Scientist: A phenylalanine sits in a loop of our target, the TfoX N-terminal domain-containing protein from an Ardenticatenales bacterium, and the starting antibody Fv gathers several side chains around it.

The target is: MTTSEEQYEEVVDELVFTEQVTPGKAFGMPCLYANGYLFAGLEAGELVMKLPEPERTRALKLPGASLFDPSGRDMPMREWVQVPVQHAALWNELAHAALAYIRSFPPKPPRTKRGKAEG

The starting Fv is: VH: QVQLQESGPGLVKPSETLSLTCTVSGGSMSNRDISWIRQPPGKGLEWIGYIDDDGETNYNPSLKSRVTISVDTAKNQFSLNLNSVTAADTAVYYCARDILVETKHHPLKLILAVWGQGTPVTVSS VL: DIVMTQSPLSLPVTPGEPASMSCRSSQSLVDSDGINRLDWYLQKPGQSPQLLIYLASNRLSGVSDRFSGSGSGTNFTLKISRVEAEDVGVYYCMQRLQPPYTFGPGTKVDIK

Here is the predicted structure of the unmutated complex.
Amino acid sequence: MTTSEEQYEEVVDELVFTEQVTPGKAFGMPCLYANGYLFAGLEAGELVMKLPEPERTRALKLPGASLFDPSGRDMPMREWVQVPVQHAALWNELAHAALAYIRSFPPKPPRTKRGKAEG
Amino acid sequence: QVQLQESGPGLVKPSETLSLTCTVSGGSMSNRDISWIRQPPGKGLEWIGYIDDDGETNYNPSLKSRVTISVDTAKNQFSLNLNSVTAADTAVYYCARDILVETKHHPLKLILAVWGQGTPVTVSS
Amino acid sequence: DIVMTQSPLSLPVTPGEPASMSCRSSQSLVDSDGINRLDWYLQKPGQSPQLLIYLASNRLSGVSDRFSGSGSGTNFTLKISRVEAEDVGVYYCMQRLQPPYTFGPGTKVDIK
């Protein structure tokens, strides 16, 4: 396992132990769900999270952090931040902020298996 | 900048197997899905199938008995094999990939946005 | 299978004027999350299809704001506010609610 995978597992373990968070895989990356919604994952050794303000702005100021652009087509997401493993000491705090954010939305209706699966 | 390029023989004899490769370059996502679509000359688009990031396939029932989609993750290449071809299989063949987008209610969605330039295949004796 | 239809099949246009075309599905394209699984593509002559509008009404980044999509359920519309010569081609709708994914027959837009 890489350092980023080890640090991510620590985040997963803490959230699963203390919260109703479900680990999984979506879009080819390890990820975390709450209320049926994806709120965090590990992409290319970096923690990606849906963050509220002011946490999003603060996270974006971290060296090497950026808005998540999984397509590579200069189409960054507005609320998803990608945080390098050099800031792994902050990953738990940020993941808890992301969890709180996703819980502020209505729970997702149960999925069907009629189309290509999404997280 | 994810890019897709189809390749393979442009001429295939009836009853043989059509074999095409989609080579994926660029991009940093570990998403390994690919869809295949074809277009007969002067006609519309037909979805052939996909292989998802778990390696699971889903095929158009009209082609299911003859089609196999597979991946070589070491080469970042996807393959389409269509057995027992006839003139009806003459078409331009495209590979395409989903990209991930946000929606207003904050679930992530896949949309089929990245297409190769297509490769024409003629089935003829 | 979900059958997709489009009208008109041929749409002659004058540059600078608006254009509108429709797409209908044999069943509702609303998924369990309330999202309409309908996408619009343009295929210009000699090119591969390019995505314009996704999930009924969302314009892909880089697509001109002259394009807009609307509709829900079984009835969808694509509009071009001012047609330009570069808009010539065949417009396809595609449902991605359930396999087999299916396309409409296309609306061919030509300059008259």
């Amino acid at each position: 396992m890489t350092t980023s995978e080890e640090q991510y597992e620590e985040v997963v373990d803490e959230l699963v132990f203390t919260e109703q968070v479900t680990p999984g895989k979506a879009f080819g990356m390890p990820c975390l769900y709450a209320n049926g919604y994806l709120f965090a994952g590990l992409e290319a050794g970096e923690l990606v999270m849906k963050l509220p303000e002011p946490e999003r702005t603060r996270a974006l100021k971290l060296p090497g952090a950026s808005l998540f652009d999984p397509s590579g087509r200069d189409m960054p997401m507005r609320e998803w931040v990608q945080v390098p493993v050099q800031h792994a000491a902050l990953w738990n705090e940020l993941a808890h902020a992301a969890l709180a954010y996703i819980r502020s939305f209505p729970p997702k209706p149960p999925r069907t298996k009629r189309g290509k699966a999404e997280g | 900048q994810v890019q897709l390029q189809e390749s393979g023989p442009g001429l295939v004899k009836p009853s043989e197997t059509l074999s095409l490769t989609c080579t994926v370059s660029g991009g940093s996502m570990s998403n390994r899905d690919i869809s295949w679509i074809r277009q007969p000359p002067g006609k519309g688009l037909e979805w052939i199938g996909y292989i998802d990031d778990d390696g699971e396939t889903n095929y158009n029932p009209s082609l299911k008995s003859r089609v196999t989609i597979s991946v070589d993750t070491a080469k970042n290449q996807f393959s389409l094999n269509l057995n027992s071809v006839t003139a009806a299989d003459t078409a331009v063949y495209y590979c395409a990939r989903d990209i991930l987008v946000e929606t207003k209610h904050h679930p992530l969605k896949l949309i089929l946005a990245v297409w190769g330039q297509g490769t024409p295949v003629t089935v003829s004796s | 299978d979900i059958v997709m239809t489009q009208s008109p099949l041929s749409l002659p246009v004058t540059p600078g004027e608006p254009a509108s075309m429709s797409c209908r599905s044999s069943q509702s394209l609303v998924d369990s999350d309330g999202i309409n699984r309908l996408d619009w593509y343009l295929q210009k002559p000699g090119q591969s299809p390019q995505l314009l509008i996704y999930l009924a009404s969302n314009r892909l980044s880089g697509v001109s704001d002259r394009f807009s999509g609307s509709g829900s359920g079984t009835n969808f519309t694509l509009k071009i506010s001012r047609v330009e010569a570069e808009d010539v081609g065949v417009y396809y709708c595609m449902q991605r609610l359930q396999p087999p994914y299916t396309f409409g027959p296309g609306t061919k837009v030509d300059i008259k």

Colleague: That is F27. Target residues go unprefixed, H: and L: mark the heavy and light chains, and numbering is sequential along each. Every structure and binding effect here is predicted, not measured. Each design is compared with the reference, the best so far.

Scientist: H:M29, in CDR-H1, rests against F27, E43 and P70. Could you check whether H:M29Y gives the target a stronger partner?

Colleague: No, an equivalent one is predicted, so the reference stays. Tyrosine keeps E43 and P70 but loses F27, suggesting some tolerance here.

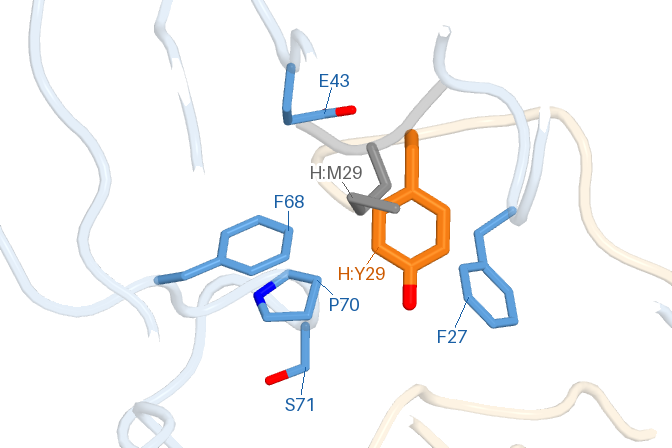
H:M29Y near F27, E43 and P70, with the old side chain gray, the new one orange and target residues blue. Dashes in these pictures mark polar contacts in a single prediction; the text counts only contacts that most of the models share.

Scientist: H:L100, in CDR-H3, touches F27 and P70, while L:Y101, in CDR-L3, hydrogen-bonds to the K116 backbone. Does H:L100F with L:Y101D outperform the reference?

Colleague: No, it is predicted to underperform badly, with no reliable pose. Either added bulk or the lost tyrosine could be responsible.

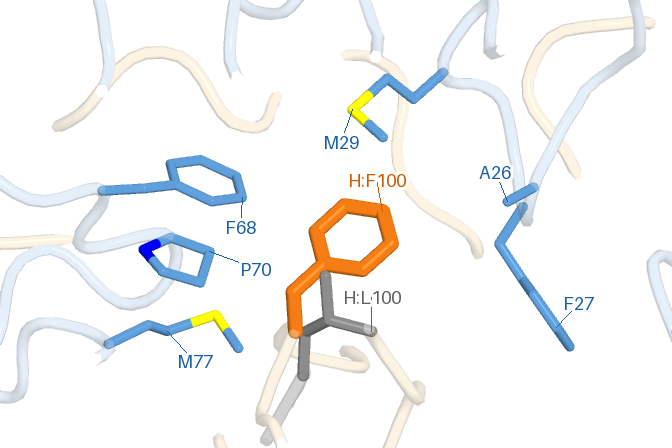
H:L100F beside F27, F68 and P70.

Scientist: H:A113, in CDR-H3, has no lasting target contact. Does the H:A113L variant lose affinity?

Colleague: No, it gains predicted affinity and becomes the reference. Leucine reaches M75, probably covering hydrophobic surface that alanine cannot. H:L100 also picks up F68 and H:R32 pairs with E43, although H:D98 loses its salt bridge to K116.

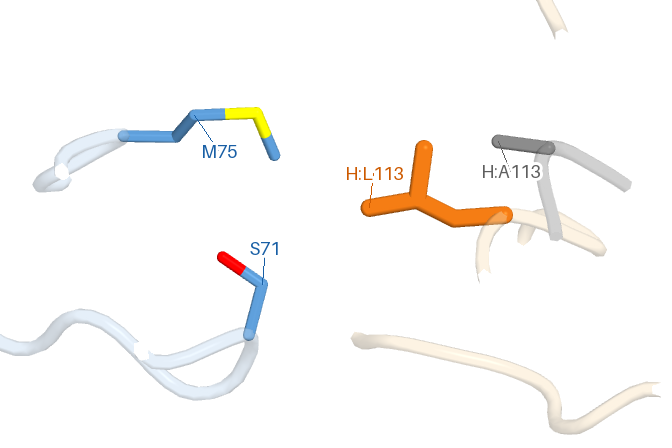
H:A113L with S71 and M75.

Scientist: H:S28, in CDR-H1, grazes E43 and A44, and H:L108, in CDR-H3, nestles against F27, M77 and W80. Is H:S28F with H:L108S likely to strengthen binding?

Colleague: No, it is predicted to weaken it greatly, and the pose is uncertain. Serine may leave a hydrophobic patch uncovered, but the phenylalanine could also be at fault.

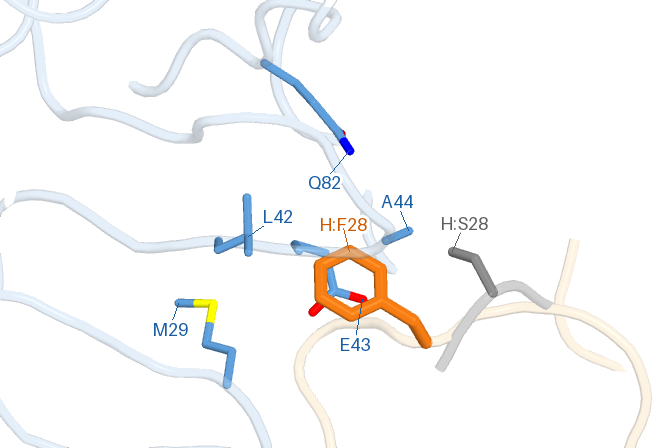
H:S28F, overlaid on the earlier pose, near E43 and A44.

Scientist: Does H:L108M alone, at that same patch, render the binder less effective?

Colleague: Yes, far less effective in the model. Methionine keeps leucine's partners and adds L38 and F68, while H:H106 loses F105. Those extra contacts don't explain the decline; perhaps leucine's compact, branched shape matters.

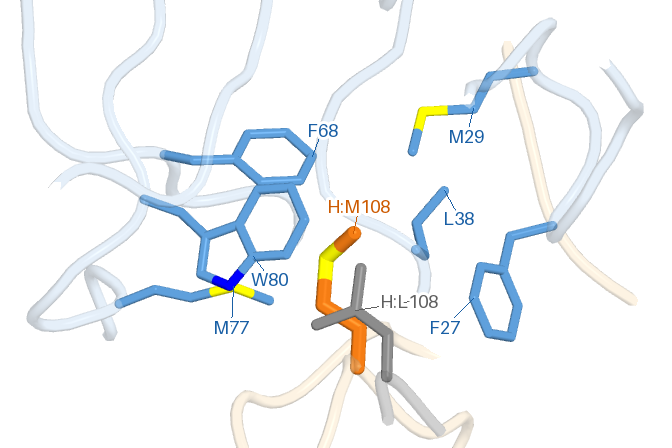
H:L108M among F27, L38, F68, M77 and W80.

Scientist: H:L100 now touches F27, F68 and P70, and L:R96, in CDR-L3, has no regular partner. Does H:L100T with L:R96V give the target a stronger partner?

Colleague: No, a much weaker one is predicted, without a dependable pose. Threonine may be too small and polar for those rings, though the two effects cannot be separated.

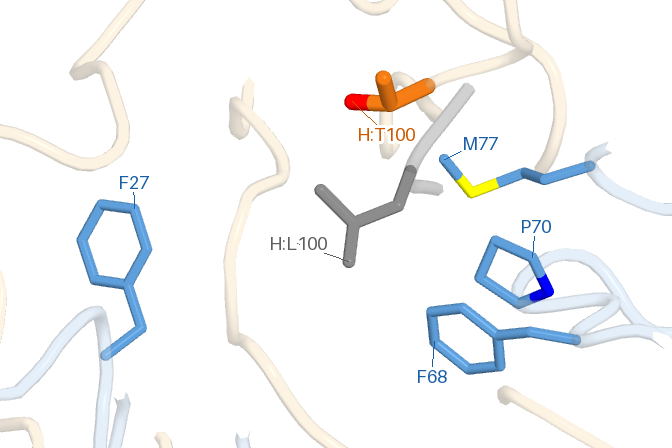
H:L100T near F27, F68 and P70.

Scientist: Does H:L100W by itself, facing the same rings, outperform the reference?

Colleague: No, it falls far behind in the predictions, and no pose is convincing. Tryptophan is probably too large. Together, the variants here suggest a space suited to leucine's size.

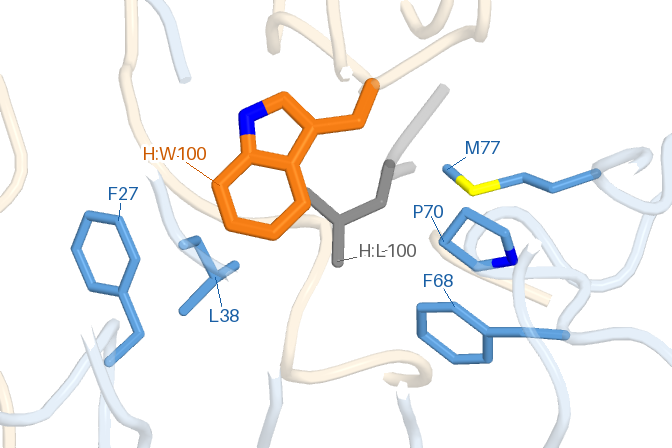
H:L100W beside F27, F68, P70 and M77.

Scientist: Back at H:L108, against F27, M77 and W80, does H:L108Q lose affinity?

Colleague: Yes, predicted affinity is lost. The pose shifts, and glutamine meets Y37 and L38, hydrogen-bonding to the L38 backbone. That bond apparently cannot replace leucine's packing.

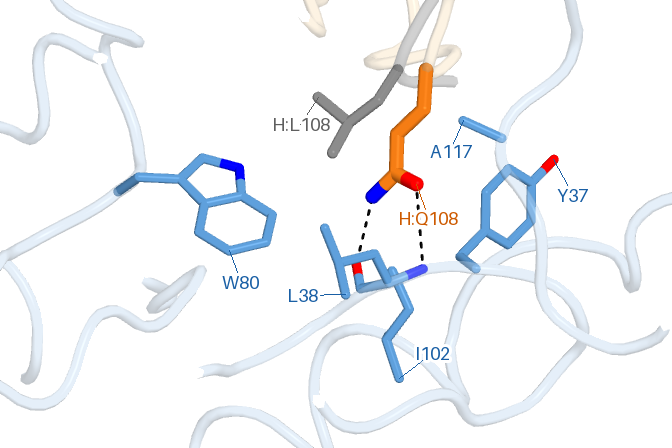
H:L108Q near Y37, L38 and W80, with the old binder overlaid on the new pose.

Scientist: And is H:L108F, replacing the same leucine, likely to strengthen binding?

Colleague: No, the model has it weakening binding sharply. Like methionine, phenylalanine adds L38 and F68 while H:H106 loses F105. Both fare worse than glutamine, so fit seems to count for more than hydrophobicity alone.

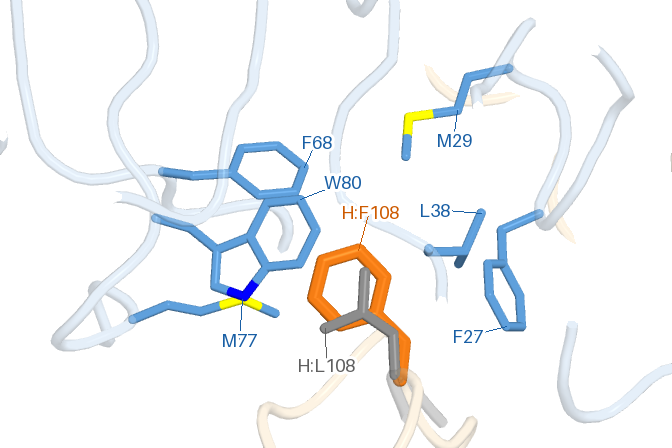
H:L108F among F27, L38, F68, M77 and W80.

Scientist: H:L110, in CDR-H3, leans on F27, and L:S61, in CDR-L2, on M75. Does H:L110I with L:S61G render the binder less effective?

Colleague: Yes, much less effective by prediction, with no trustworthy pose. Isoleucine branches nearer the backbone and glycine removes a side chain; either might disturb the fit.

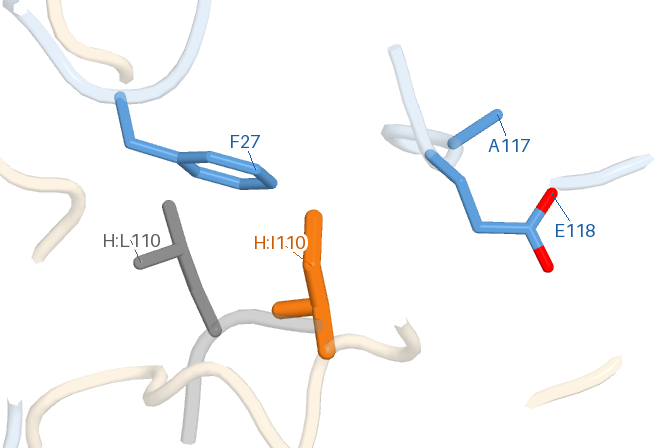
H:L110I near F27, A117 and E118.

Scientist: H:L108 sits on F27, M77 and W80, and L:L60, in CDR-L2, touches M75. Does H:L108R with L:L60F make a stronger partner?

Colleague: No, a far weaker one is expected, and the pose is unresolved. A charge in that hydrophobic patch is a plausible cause, but L:L60F may contribute.

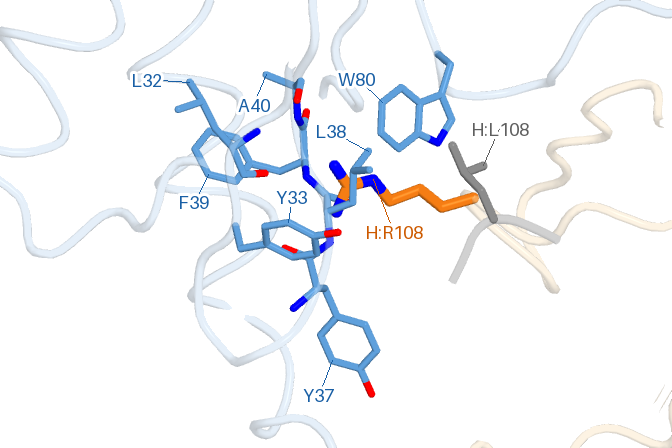
H:L108R, overlaid on the earlier pose, near Y37, L38 and W80.

Scientist: H:H106, in CDR-H3, contacts Y37 and F105, whereas L:P99, in CDR-L3, has no stable contact. Does H:H106D with L:P99L outperform the reference?

Colleague: No, it is predicted to underperform. Aspartate pairs with K108 but gives up both aromatic partners, and the leucine finds none. That trade may be unfavorable, or losing proline may unsettle its loop.

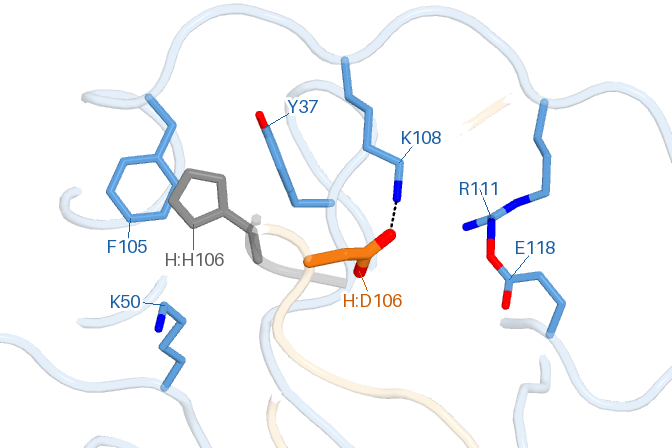
H:H106D near Y37, F105 and K108.

Scientist: H:L110 has F27 as its partner. Does H:L110F lose affinity?

Colleague: Yes, computed affinity drops. Phenylalanine keeps F27 and adds K116 and E118, but H:L100 loses F68, H:R32 loses E43 and L:S61 loses M75. The changed shape may displace neighboring contacts.

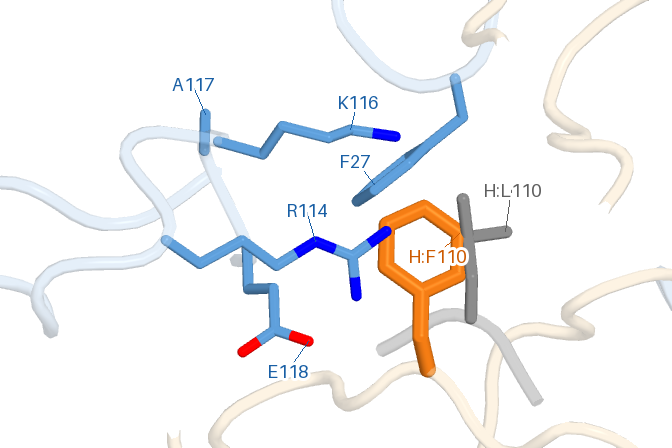
H:L110F with F27, K116 and E118.

Scientist: L:R37, in CDR-L1, pairs with E118 in the starting design but has no consistent contact in the reference. Is L:R37Q likely to strengthen binding?

Colleague: Yes, the prediction says so, and it becomes the reference. Glutamine hydrogen-bonds to the A117 backbone, and H:N31 gains contacts with the target's G28 and M29. A neutral amide may suit this lysine- and arginine-rich tail better than another positive charge.

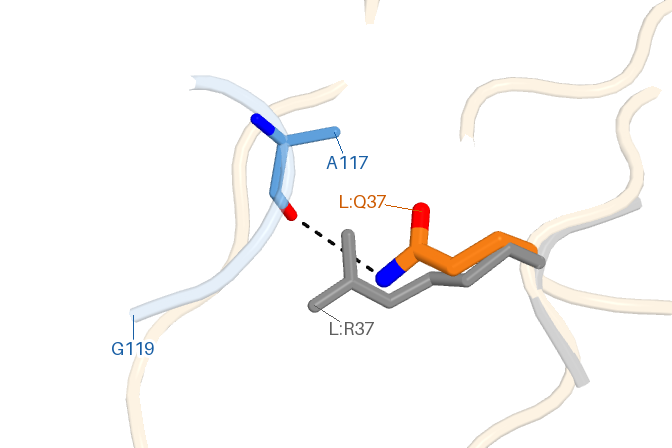
L:R37Q near A117 and G119.

Scientist: H:N31, in CDR-H1, touches G28 and hydrogen-bonds to E43 and the M29 backbone. H:L112, in CDR-H3, has no persistent partner. Does H:N31L with H:L112M render the binder less effective?

Colleague: Yes, less effective as modelled. H:L31 meets F27, E43 and P70 without those hydrogen bonds, H:M112 finds no partner, and the H:R32 salt bridge to E43 goes. Lost polar contacts may explain it, though neither substitution is isolated.

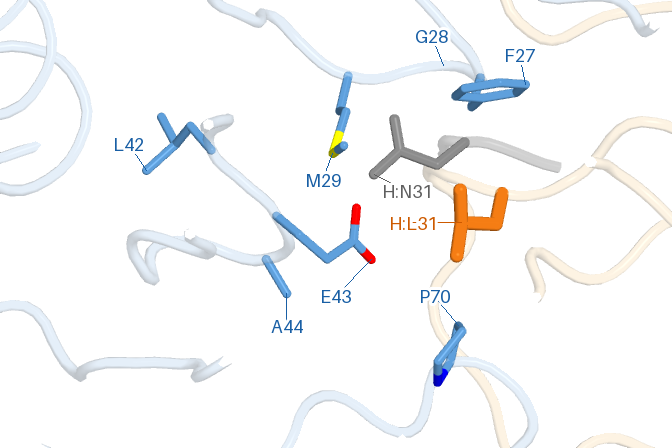
H:N31L near F27, G28, M29, E43 and P70.

Scientist: H:L113 rests on M75. Could you check whether H:L113Y gives the target a stronger partner?

Colleague: No, a weaker one is predicted. Tyrosine keeps M75 and adds R73, but H:N31 loses G28 and M29. Leucine may offer a better size than either alanine or tyrosine.

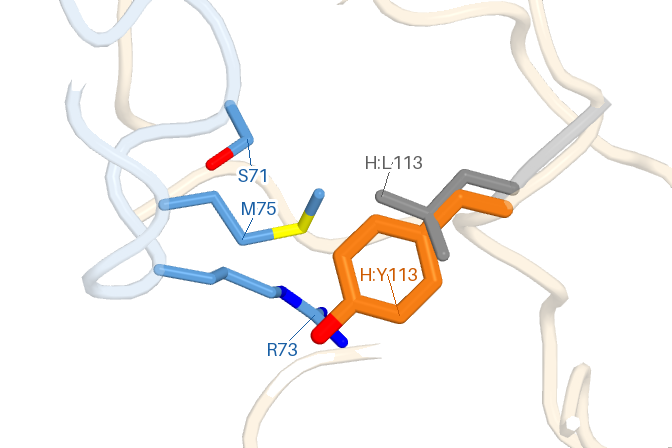
H:L113Y with S71, R73 and M75.

Scientist: In CDR-H3, H:H105 only brushes K50, E79 and F105, and H:P107 skims Y37 and K108. Does H:H105S with H:P107D outperform the reference?

Colleague: Yes, it is predicted to outperform, and becomes the reference. Aspartate forms a salt bridge with K108, while serine stays in light contact with Y37 and K108. H:E102 gains a salt bridge to K50 and a hydrogen bond to W80, and H:L108 reaches L38. Charge pairing with H:H106 left intact plausibly helps, but the credit belongs to both substitutions together.

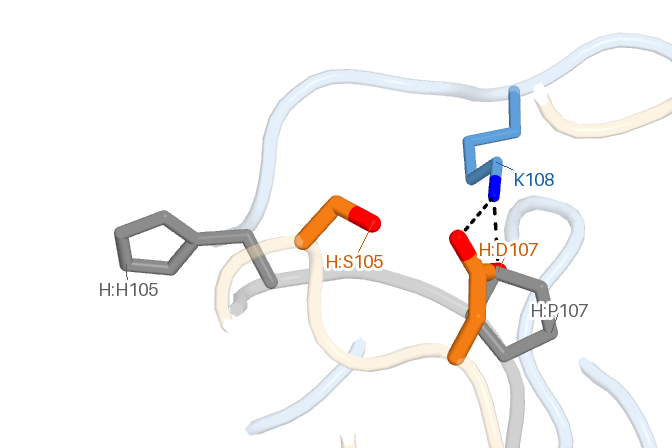
H:H105S and H:P107D near K108, with the old binder overlaid on the new pose.

Scientist: Which design is best overall?

Colleague: That one, carrying H:A113L, L:R37Q, H:H105S and H:P107D. It is predicted to bind far better than the start, with a confidently modelled interface.

Its sequence is: VH: QVQLQESGPGLVKPSETLSLTCTVSGGSMSNRDISWIRQPPGKGLEWIGYIDDDGETNYNPSLKSRVTISVDTAKNQFSLNLNSVTAADTAVYYCARDILVETKSHDLKLILLVWGQGTPVTVSS VL: DIVMTQSPLSLPVTPGEPASMSCRSSQSLVDSDGINQLDWYLQKPGQSPQLLIYLASNRLSGVSDRFSGSGSGTNFTLKISRVEAEDVGVYYCMQRLQPPYTFGPGTKVDIK

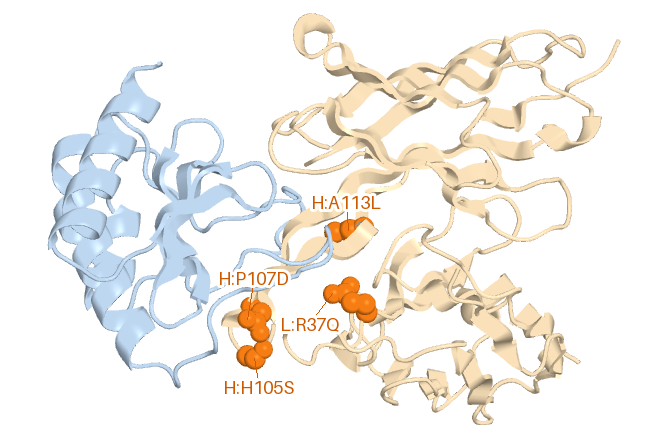
The final complex, with the target pale blue, the binder pale orange and side chains differing from the start as orange spheres.

Scientist: So what does this target want from a binder?

Colleague: The predictions favor leucines around F27: H:L100 toward F68 and P70, H:L108 toward L38 and W80, and H:L110 toward A117. Another, H:L113, covers M75 alongside L:L60 and L:S61.

Around that core, they favor complementary charges: H:E102 with K50, H:D107 with K108 and H:R32 with E43. CDR-H2 aspartates also meet K25 and K116, though no substitution tests them. Neutral glutamine is preferred to arginine at L:37, even though its A117 bond does not persist in the final model. More tentatively, keep H:H106 against Y37 and F105, and polar H:N31 beside E43.

The predictions disfavor aromatic replacements for the four CDR-H3 leucines, and methionine or glutamine at H:108. Here, touching more of the target does not reliably mean better predicted binding.